# Nanobody replacements against a Lactobacillus PAS domain protein

The target is a PAS domain-containing protein from Lactobacillus delbrueckii, and the sequence used here may be just one domain of it. Its site combines loops, helical segments and strands, which the binder, a nanobody, meets mainly through CDR2 and CDR3.

Target sequence: MEVEQAEEKARPALTDSFIEFAEGSLSYEQLSAVLDLLTLDLVFVDKDDVIRYFGGSCGFYPHSKNDLSMNLFSIHMPKSVSKVKAIVDDLRSGRKDKHAFWFEVRGRFVYIQYLAVRNKAGEYLGVLEVLQDITDLRALQGKKKEL

Starting nanobody: QVQLVESGGGPVEAGGSLRLSCAASGRINDDYIFAWFRQAPGKEREFLSVLILFLDRFSIADSVKGRFTMSRDPAKITVYLQMNGLKPEDTAVYYCAATTDYPFRDVFKAKGYNDWGQGTQVTVSS

Modelled complex:
């Protein structure tokens, strides 16, 4: 048995090696790899406005480990701070669940979302920033359903 | 291509402050990322800070966080590095750099930059 089939032992408690979700589980390695494959840039800011995580593979926003554990507002130029605070306040209060902005840079069309993150009880956990280069998506025409 | 000219360096006593300026000229738009680096004698260029124009965001290297800040004049094409609490180990040539070549290059490394100023010397006496 060890590896015996006893369901209790064959269902090892998913502990430090595995993360349980409502509809499945992933190892830390699987979760990390999956997040790194997303074709967008992610920033998670917690409920105290502290930057906790960078993810994704777009690379359009240069991520810096130096920004981890920094207050979100402290890395913005003064003219932008009031707008960022207003965005966060809307998301925290629940007046909106999302803000979105878009513009062109280096000939690419960038779409940025700020999403309120809440647990199942509705408690605010923070903000997820999602940045996408949607240039190629905007240029798609017709259909592609075959390899 | 942009041309970059640093100024504001010079001698300063330990504990003092300096504000470096980087005047940029040429065709400048939101495509650019600007950075500050420094190079002490016998050392490689060290990343200090980066400004990402299209996000109006900056990042500061941990080694100088809390003492150095980055800013810009929105009415001029000028980027600044405010340096407070200077120490003798801050003695170096300070360089401004710019690029539009991301995400294909690491902008936290000197090799990520195409355009460089000539540098300005900062000398911190004890």
């Amino acid at each position: 048995m060890e590896v015996e089939q006893a369901e209790e032992k064959a269902r090892p408690a998913l502990t430090d090696s595995f993360i349980e979700f409502a509809e499945g589980s992933l190892s830390y390695e699987q979760l990390s790899a999956v997040l790194d494959l997303l074709t967008l840039d992610l920033v998670f800011v917690d409920k105290d406005d502290v930057i906790r995580y960078f993810g994704g593979s777009c690379g359009f926003y240069p991520h810096s480990k130096n920004d981890l554990s920094m207050n979100l507002f402290s890395i913005h130029m003064p003219k932008s701070v009031s707008k960022v605070k207003a965005i966060v306040d809307d998301l925290r209060s629940g007046r909106k669940d999302k803000h979105a902005f878009w513009f062109e840079v280096r000939g690419r069309f960038v779409y940025i979302q700020y999403l309120a993150v809440r647990n199942k009880a509705g408690e605010y956990l923070g903000v997820l920033e999602v940045l996408q280069d949607i240039t190629d998506l905007r240029a798609l025409q017709g259909k592609k359903k075959e390899l | 291509q942009v041309q970059l000219v640093e100024s504001g360096g010079g001698p300063v006593e330990a504990g003092g402050s300096l504000r470096l300026s980087c005047a940029a000229s040429g065709r400048i738009n939101d495509d650019y990322i600007f950075a500050w680096f420094r190079q002490a004698p016998g050392k490689e260029r060290e990343f200090l800070s980066v400004l990402i124009l299209f996000l109006d965001r900056f990042s500061i290297a941990d080694s100088v966080k809390g003492r150095f800040t980055m800013s810009r004049d929105p009415a001029k094409i000028t980027v600044y590095l405010q340096m407070n609490g200077l120490k003798p180990e801050d003695t170096a040539v300070y360089y401004c750099a710019a690029t539009t070549d991301y995400p294909f290059r690491d902008v936290f490394k000197a090799k990520g930059y195409n355009d460089w100023g000539q540098g300005t010397q900062v000398t911190v006496s004890s």

All structures and binding effects described here, however plausible, are computed rather than measured. Residues are numbered sequentially along each chain, not by an antibody scheme. Each variant makes two replacements in the reference, the best design so far, and they are carried forward only if that variant becomes the new reference.

## Around the target's Tyr61 and Pro62

What happens when the binder takes Arg57 to Met in CDR2 and Pro103 to Ile in CDR3? Predicted affinity falls sharply, and no reliable complex emerges. In the reference, Arg57 hydrogen-bonds to the target's Tyr61 and His76 and forms a salt bridge with its Glu129, while Pro103 rests on the target's Gly59. Methionine cannot make that bridge, and losing proline may loosen CDR3, but the effects cannot be separated.

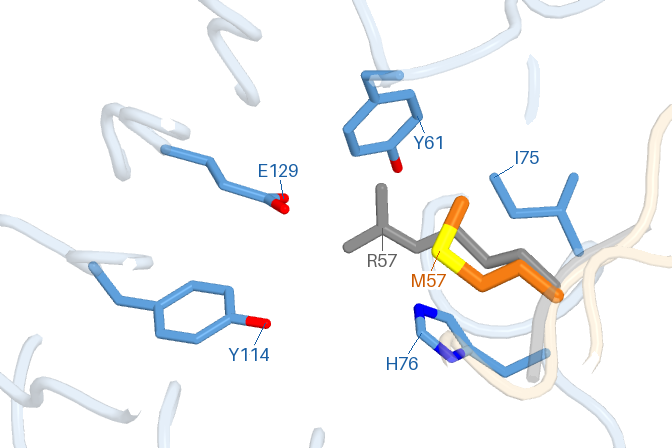
Arg57 to Met near the target's Tyr61, His76 and Glu129, with the old side chain gray, the new one orange and target residues blue. The close-ups each come from a single predicted structure, whose polar contacts are dashed; only those that persist from model to model count as bonds in the text.

How does CDR2 respond to Ile52 to Pro with Ser59 to Gly? The pair is predicted to weaken binding greatly, leaving the binder's position uncertain. Ile52 normally touches the target's Tyr61 and Pro62, and Ser59 hydrogen-bonds to the target's Asp67. Glycine lacks the hydroxyl, and both replacements could disturb the backbone.

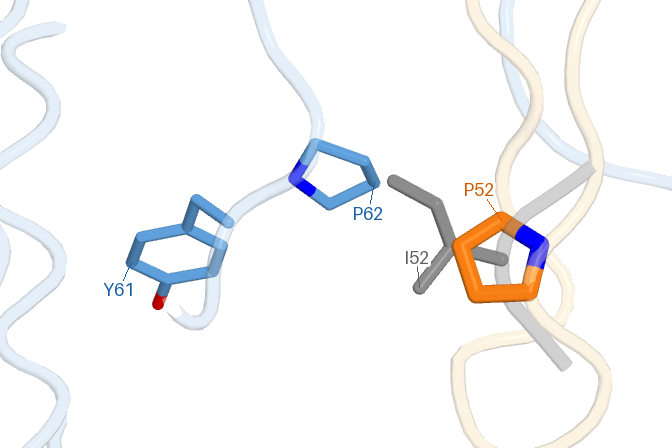
Ile52 to Pro beside the target's Tyr61 and Pro62.

What about Arg57 to Lys, together with Phe108 to Asp in CDR3? Predicted affinity is essentially unchanged, and the reference stays. Lysine lies against the target's Tyr61, Ile75 and His76 and pairs with its Asp67 instead of Glu129. Phe108 covers the target's Pro62, His63 and Ser64, whereas aspartate only grazes Ser64 and Asn66. Gains and losses may cancel.

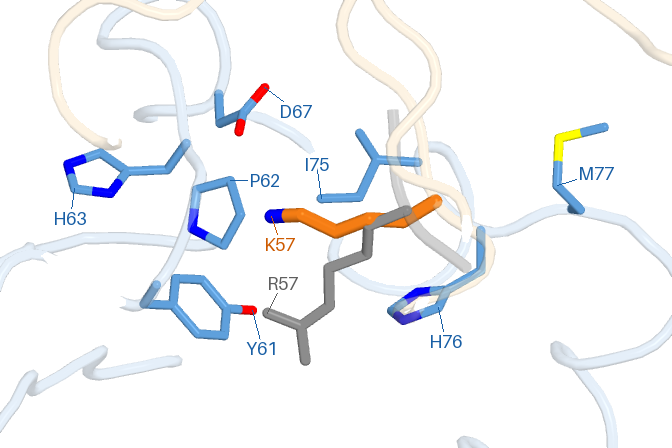
Arg57 to Lys among the target's Tyr61, Asp67, Ile75 and His76.

## The target's Gly59, Phe60 and their neighbors

What comes of Arg57 to Ile with Phe104 to Leu in CDR3? This variant is expected to be a stronger binder and becomes the reference. Isoleucine gives up arginine's polar bonds but packs against the target's Tyr61, Ile75 and His76, a surface that offers rings and aliphatic carbon. Phe104 has no lasting contact, whereas leucine settles on the target's Gly59 and Phe60 and forms a backbone hydrogen bond with Gly59. Either replacement, or both, could be responsible.

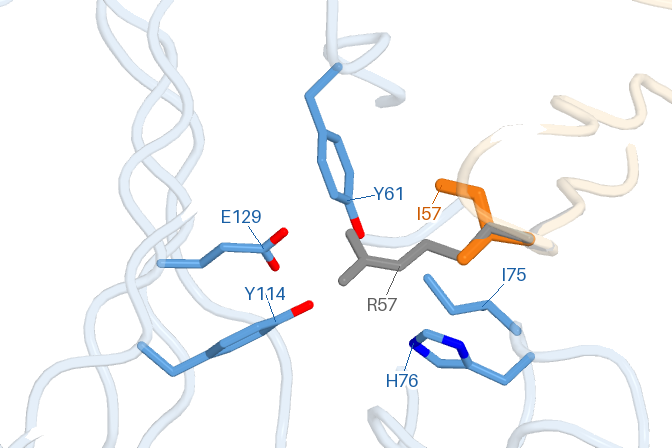
Arg57 to Ile with the target's Tyr61, Ile75, His76 and Glu129.

Do Phe54 to Tyr and Ser59 to Thr, both in CDR2, make a difference? Computed affinity stays about level, so neither is kept. Tyrosine preserves phenylalanine's packing on the target's Phe60, Phe103 and Val105, reaches Arg106 and hydrogen-bonds to the Phe60 backbone. Ser59 now bonds to the target's Ser64 and Asp67, and threonine retains only the Asp67 bond. The binder's Thr100 also loses its hold on the target's Arg106, perhaps offsetting the new contacts.

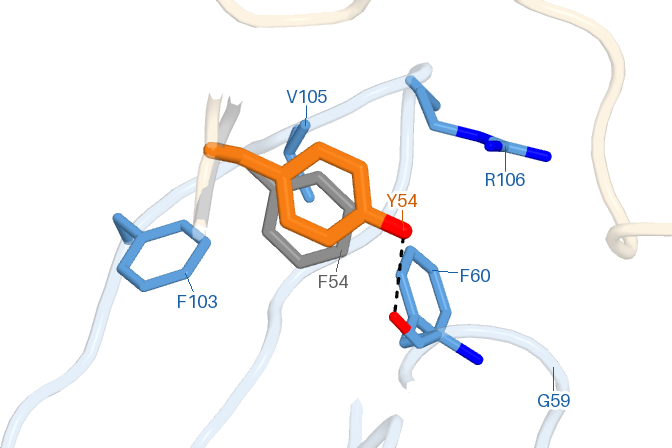
Phe54 to Tyr near the target's Phe60, Phe103, Val105 and Arg106.

And if Ser59 to Thr comes with Pro103 to Tyr? The combination is computed to be highly unfavorable. Threonine again bonds to the target's Asp67. Tyrosine trades proline's packing on the target's Gly59 for glancing contacts, and the neighboring binder residue Leu104 loses its backbone bond to Gly59. Since threonine also appears in a neutral variant, the loss of proline's loop-shaping ring is the likelier cause.

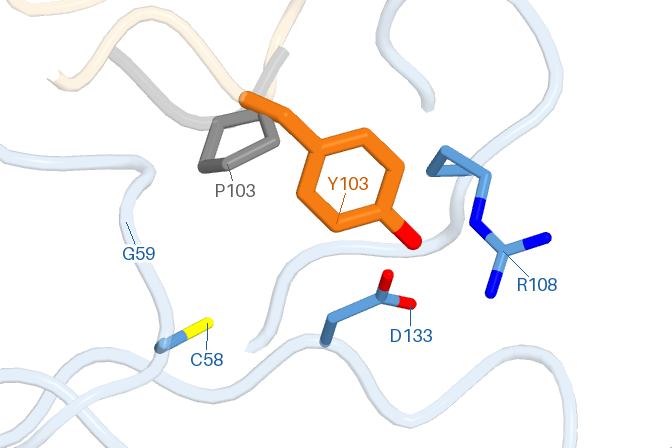
Pro103 to Tyr near the target's Cys58, Gly59, Arg108 and Asp133.

## The flanks at the target's Met77 and Arg106

Where do Asp56 to Pro in CDR2 and Phe108 to Trp lead? They are expected to reduce affinity drastically, and the complex cannot be modelled with confidence. Asp56 makes a backbone hydrogen bond with the target's Met77 and also bonds to its Ser80. Proline has neither an amide hydrogen nor a polar side chain, so it may break this pairing. Tryptophan could also crowd the target's Pro62 to Ser64, where Phe108 sits.

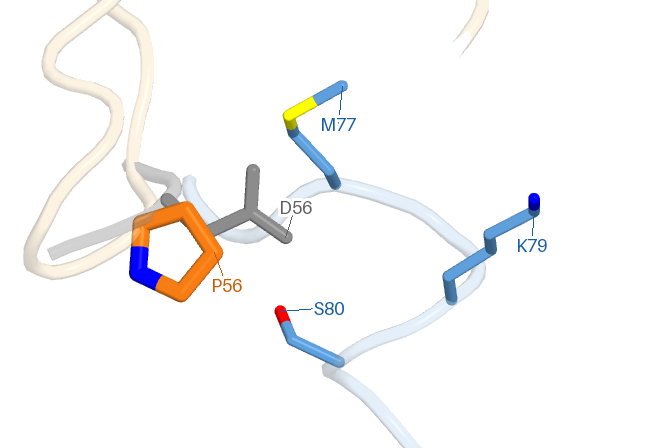
Asp56 to Pro beside the target's Met77, Lys79 and Ser80.

How does the binder fare with Ile52 to Glu and, in CDR3, Thr100 to Gln? Its predicted affinity falls steeply. Glutamate still touches the target's Pro62 and gains a salt bridge with Arg106, but glutamine barely reaches that arginine, which threonine hydrogen-bonds and packs against. The binder's Phe54 also leaves the target's Phe60, and its Asp56 leaves the target's Ser80. A charge in a formerly nonpolar spot may cost more than the bridge returns.

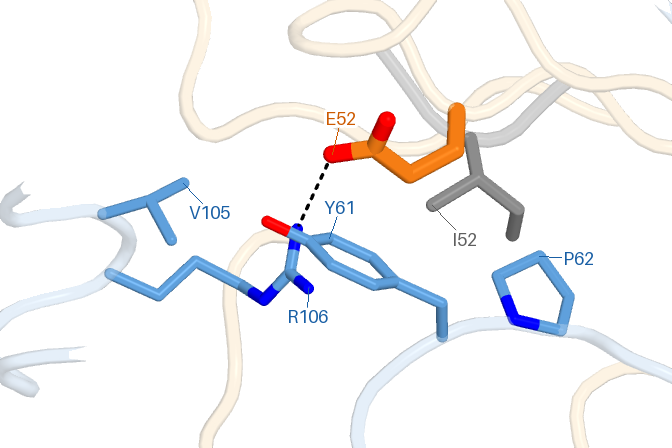
Ile52 to Glu near the target's Pro62 and Arg106.

What follows from Asp31 to Ile in CDR1 and Leu55 to Trp in CDR2? A much weaker binder is expected, with no dependable docking arrangement. Asp31 lies against the target's Val105 and Arg106 and hydrogen-bonds to the Arg106 backbone, while Leu55 rests on the target's Tyr61. Isoleucine has no polar group to offer, and tryptophan may be too bulky.

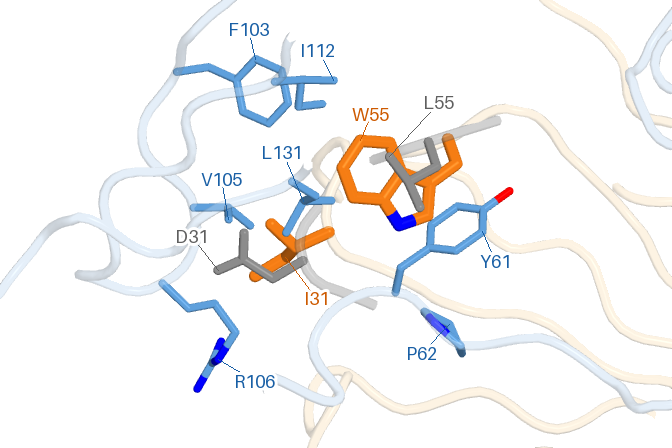
Leu55 to Trp and Asp31 to Ile, with the target's Tyr61, Val105 and Arg106.

## CDR3 along the target's Gly59 and Arg106

What is the effect of Tyr102 to Phe and Arg105 to Val in the binder? They are predicted to weaken binding. Tyr102 packs against the target's Phe60, Val105 and Arg106, but phenylalanine merely brushes Arg106. Binder position 105 has no steady contact in either form. The binder's Leu104 also comes away from the target's Gly59 and Phe60, suggesting that the loop as a whole shifts.

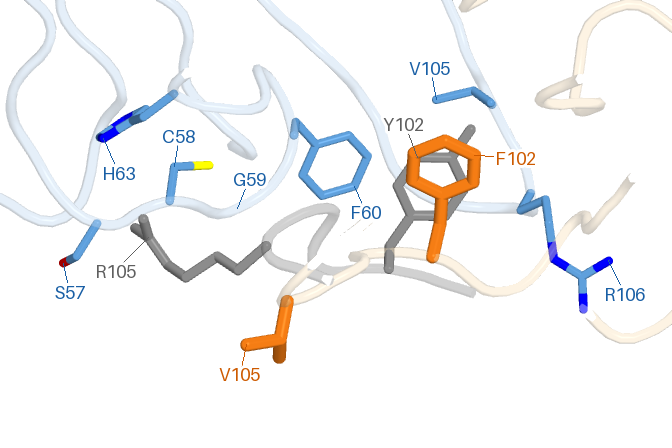
Tyr102 to Phe and Arg105 to Val, with the target's Gly59, Phe60, Val105 and Arg106.

How do Thr100 to Asn and Leu104 to Phe compare with the reference? This pairing is computed to be unfavorable. Asparagine stays against the target's Arg106, bonding through its backbone where threonine uses its side chain. Phenylalanine keeps the backbone bond to the target's Gly59 and the contact with Phe60, but no longer packs on Gly59. A rigid ring may fit there less snugly than leucine.

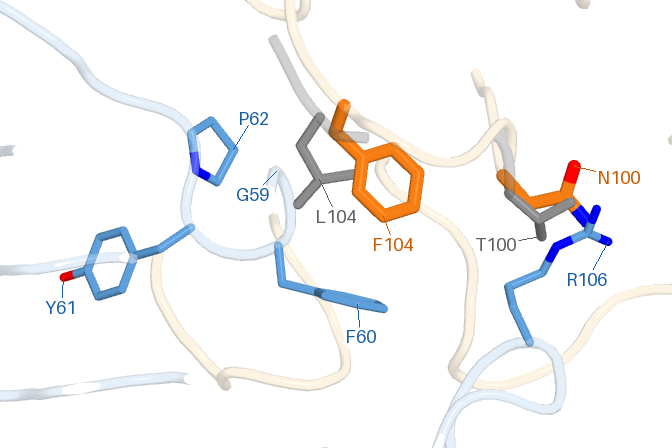
Leu104 to Phe and Thr100 to Asn, with the target's Gly59, Phe60 and Arg106.

What if Leu104 to Arg is combined with Leu51 to Phe in CDR2? Predicted affinity falls by a wide margin. Phenylalanine touches the target's Met77 as leucine does, but arginine loses all steady contact, including the backbone bond to the target's Gly59. That points to position 104, where a long, charged side chain probably suits the nonpolar patch poorly.

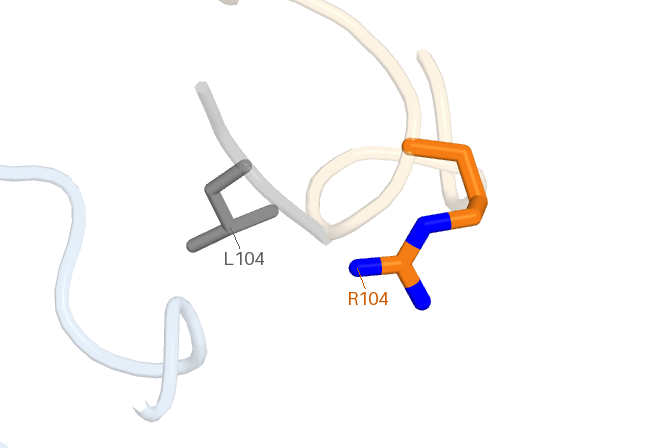
Leu104 to Arg, with the reference binder laid onto the variant's pose and no target residues drawn.

## CDR2 along the target's Ile75 to Ser80

What does Asp56 to Glu do alongside Thr100 to Asn? Predicted affinity rises, and both enter the reference. Glutamate keeps the backbone bond with the target's Met77, gives up the hydrogen bond to Ser80 and forms a salt bridge with Lys79, at the start of a helix. Asparagine again bonds to the target's Arg106 through its backbone. The extra reach of glutamate is a plausible explanation, though it is not tested alone.

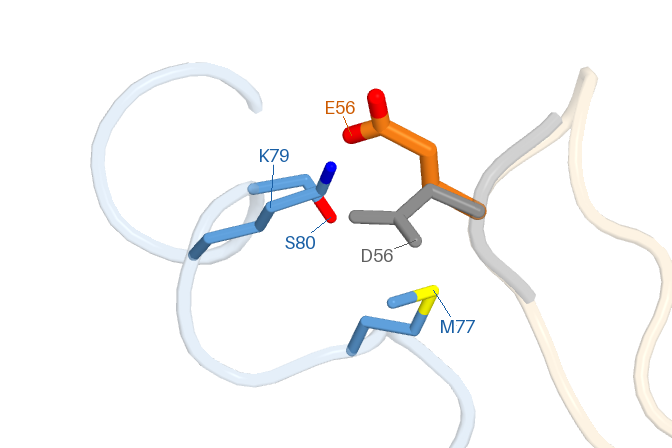
Asp56 to Glu beside the target's Met77, Lys79 and Ser80.

What happens with Glu56 back to Asp, plus Leu53 to Gly in CDR2? The variant is expected to be a weaker binder. Aspartate manages the salt bridge with the target's Lys79 here, but lacks glutamate's packing against it. Neither leucine nor glycine at 53 steadily touches the target, so any cost there may come from a more flexible loop.

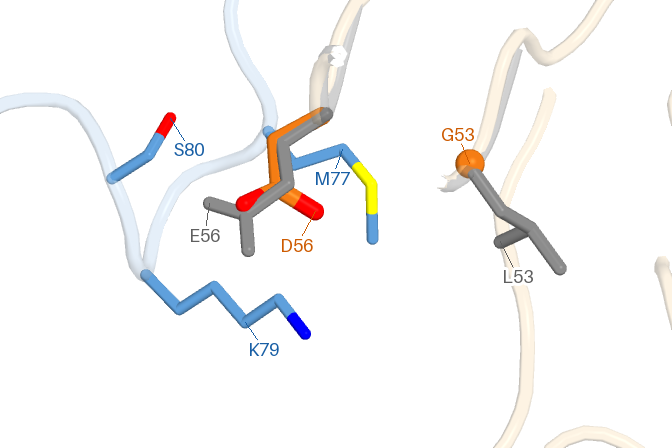
Glu56 to Asp and Leu53 to Gly, with the target's Met77, Lys79 and Ser80.

How do Ile52 to Val and Phe58 to Ile, both in CDR2, turn out? They are expected to enhance affinity, and this variant becomes the reference. Valine touches the target's Pro62 just as isoleucine does. At 58, both side chains pack on the target's Met77 while the backbone bonds to Ile75. These unchanged contacts do not explain the result, although β-branched residues generally suit an extended backbone.

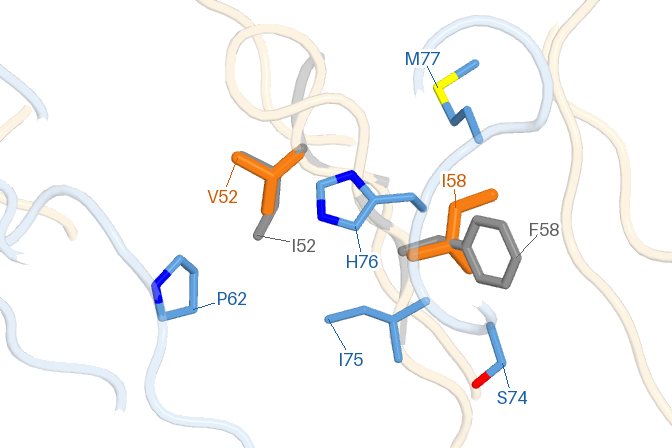
Phe58 to Ile and Ile52 to Val, with the target's Pro62, Ile75 and Met77.

## Across CDR2 and CDR3

What do Ser59 to Ala and Tyr102 to Leu bring? They are predicted to weaken binding severely, and no trustworthy pose is found. Alanine removes the hydroxyl that bonds to the target's Ser64 and Asp67. Leucine removes the ring that spans the target's Phe60, Val105 and Arg106. Either loss could be decisive.

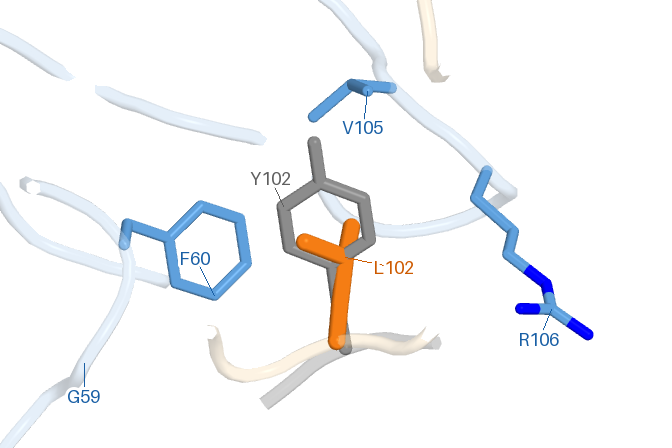
Tyr102 to Leu near the target's Phe60, Val105 and Arg106.

What results from returning Ile57 to Arg and Ile58 to Phe? The double reversal is computed to be strongly unfavorable. Arginine regains its bonds to the target's Tyr61, His76 and Glu129 but leaves Ile75, and phenylalanine spreads over the target's Ile75, His76 and Met77. Elsewhere, the binder's Asn100 loses its hydrogen bonds to the target's Arg106. The added contacts may not repay the cost of burying a charge and fitting larger side chains.

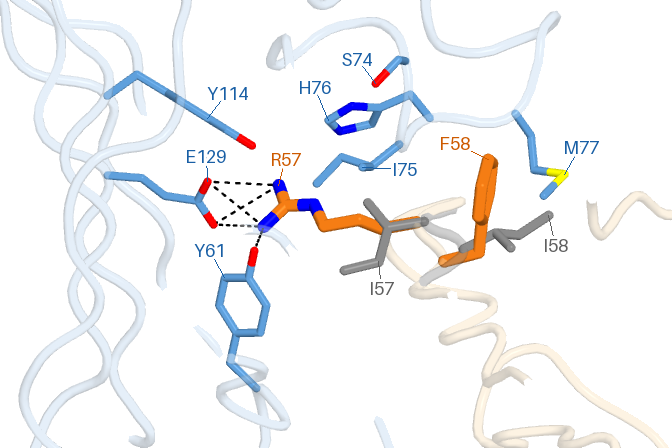
Ile57 to Arg and Ile58 to Phe, with the target's Tyr61, Ile75, His76, Met77 and Glu129.

And what of Glu56 to Asp with Leu104 to Phe? These are expected to reduce affinity greatly. Aspartate bonds to the target's Ser80 and abandons Lys79. Phenylalanine keeps its backbone bond to the target's Gly59, but packs only on Phe60, whereas leucine also covers Gly59 and Pro62. Both replacements appear in other variants with lower predicted affinity, so each may contribute.

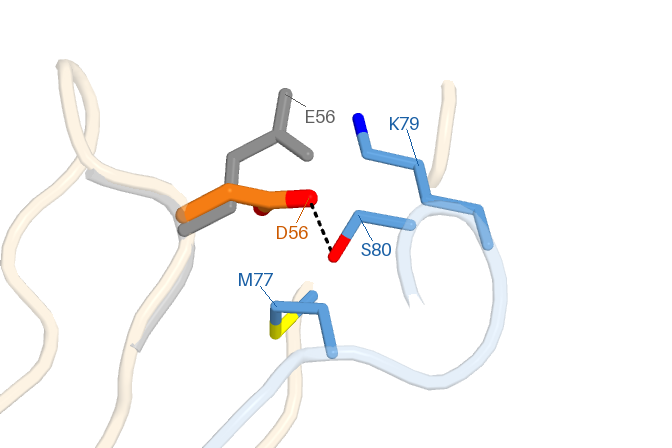
Glu56 to Asp beside the target's Met77, Lys79 and Ser80.

## What the target wants from a binder

The best design overall carries Ile52 to Val, Asp56 to Glu, Arg57 to Ile, Phe58 to Ile, Thr100 to Asn and Phe104 to Leu. It is expected to be a far stronger binder than the starting nanobody, and its interface is modelled with confidence.

Final nanobody: QVQLVESGGGPVEAGGSLRLSCAASGRINDDYIFAWFRQAPGKEREFLSVLVLFLEIISIADSVKGRFTMSRDPAKITVYLQMNGLKPEDTAVYYCAATNDYPLRDVFKAKGYNDWGQGTQVTVSS

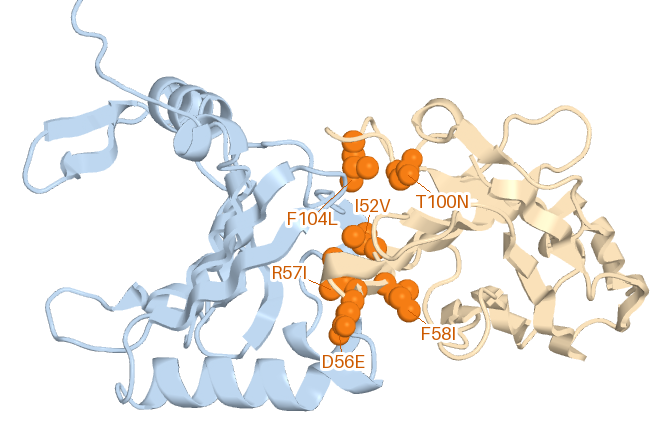
The final complex, with the target pale blue, the binder pale orange and side chains that differ from the start as orange spheres.

Because replacements come in pairs, preferences at single positions are inferences. In CDR2, the predictions favor backbone pairing of binder positions 56 and 58 with the target's Met77 and Ile75. They favor glutamate at 56 to reach the target's Lys79, and compact, branched, nonpolar side chains at 52, 57 and 58 against the target's Tyr61, Pro62 and Ile75 to Met77. An aromatic ring at 54 covers the target's Phe60, Phe103 and Val105, and a hydroxyl at 59 serves its Asp67.

In CDR3, the predictions favor keeping Tyr102 and Pro103, with leucine at 104 to fit the target's Gly59 and Phe60. The binder's Asp31 and a small polar residue at 100 hold the target's Arg106.

They argue against proline at binder positions 52 or 56, charge at 52 or 104, phenylalanine at 104, and losing the hydroxyl at 59. Added salt bridges and larger side chains do not reliably raise predicted affinity here; the favored designs combine close nonpolar fit with intact backbone hydrogen bonds.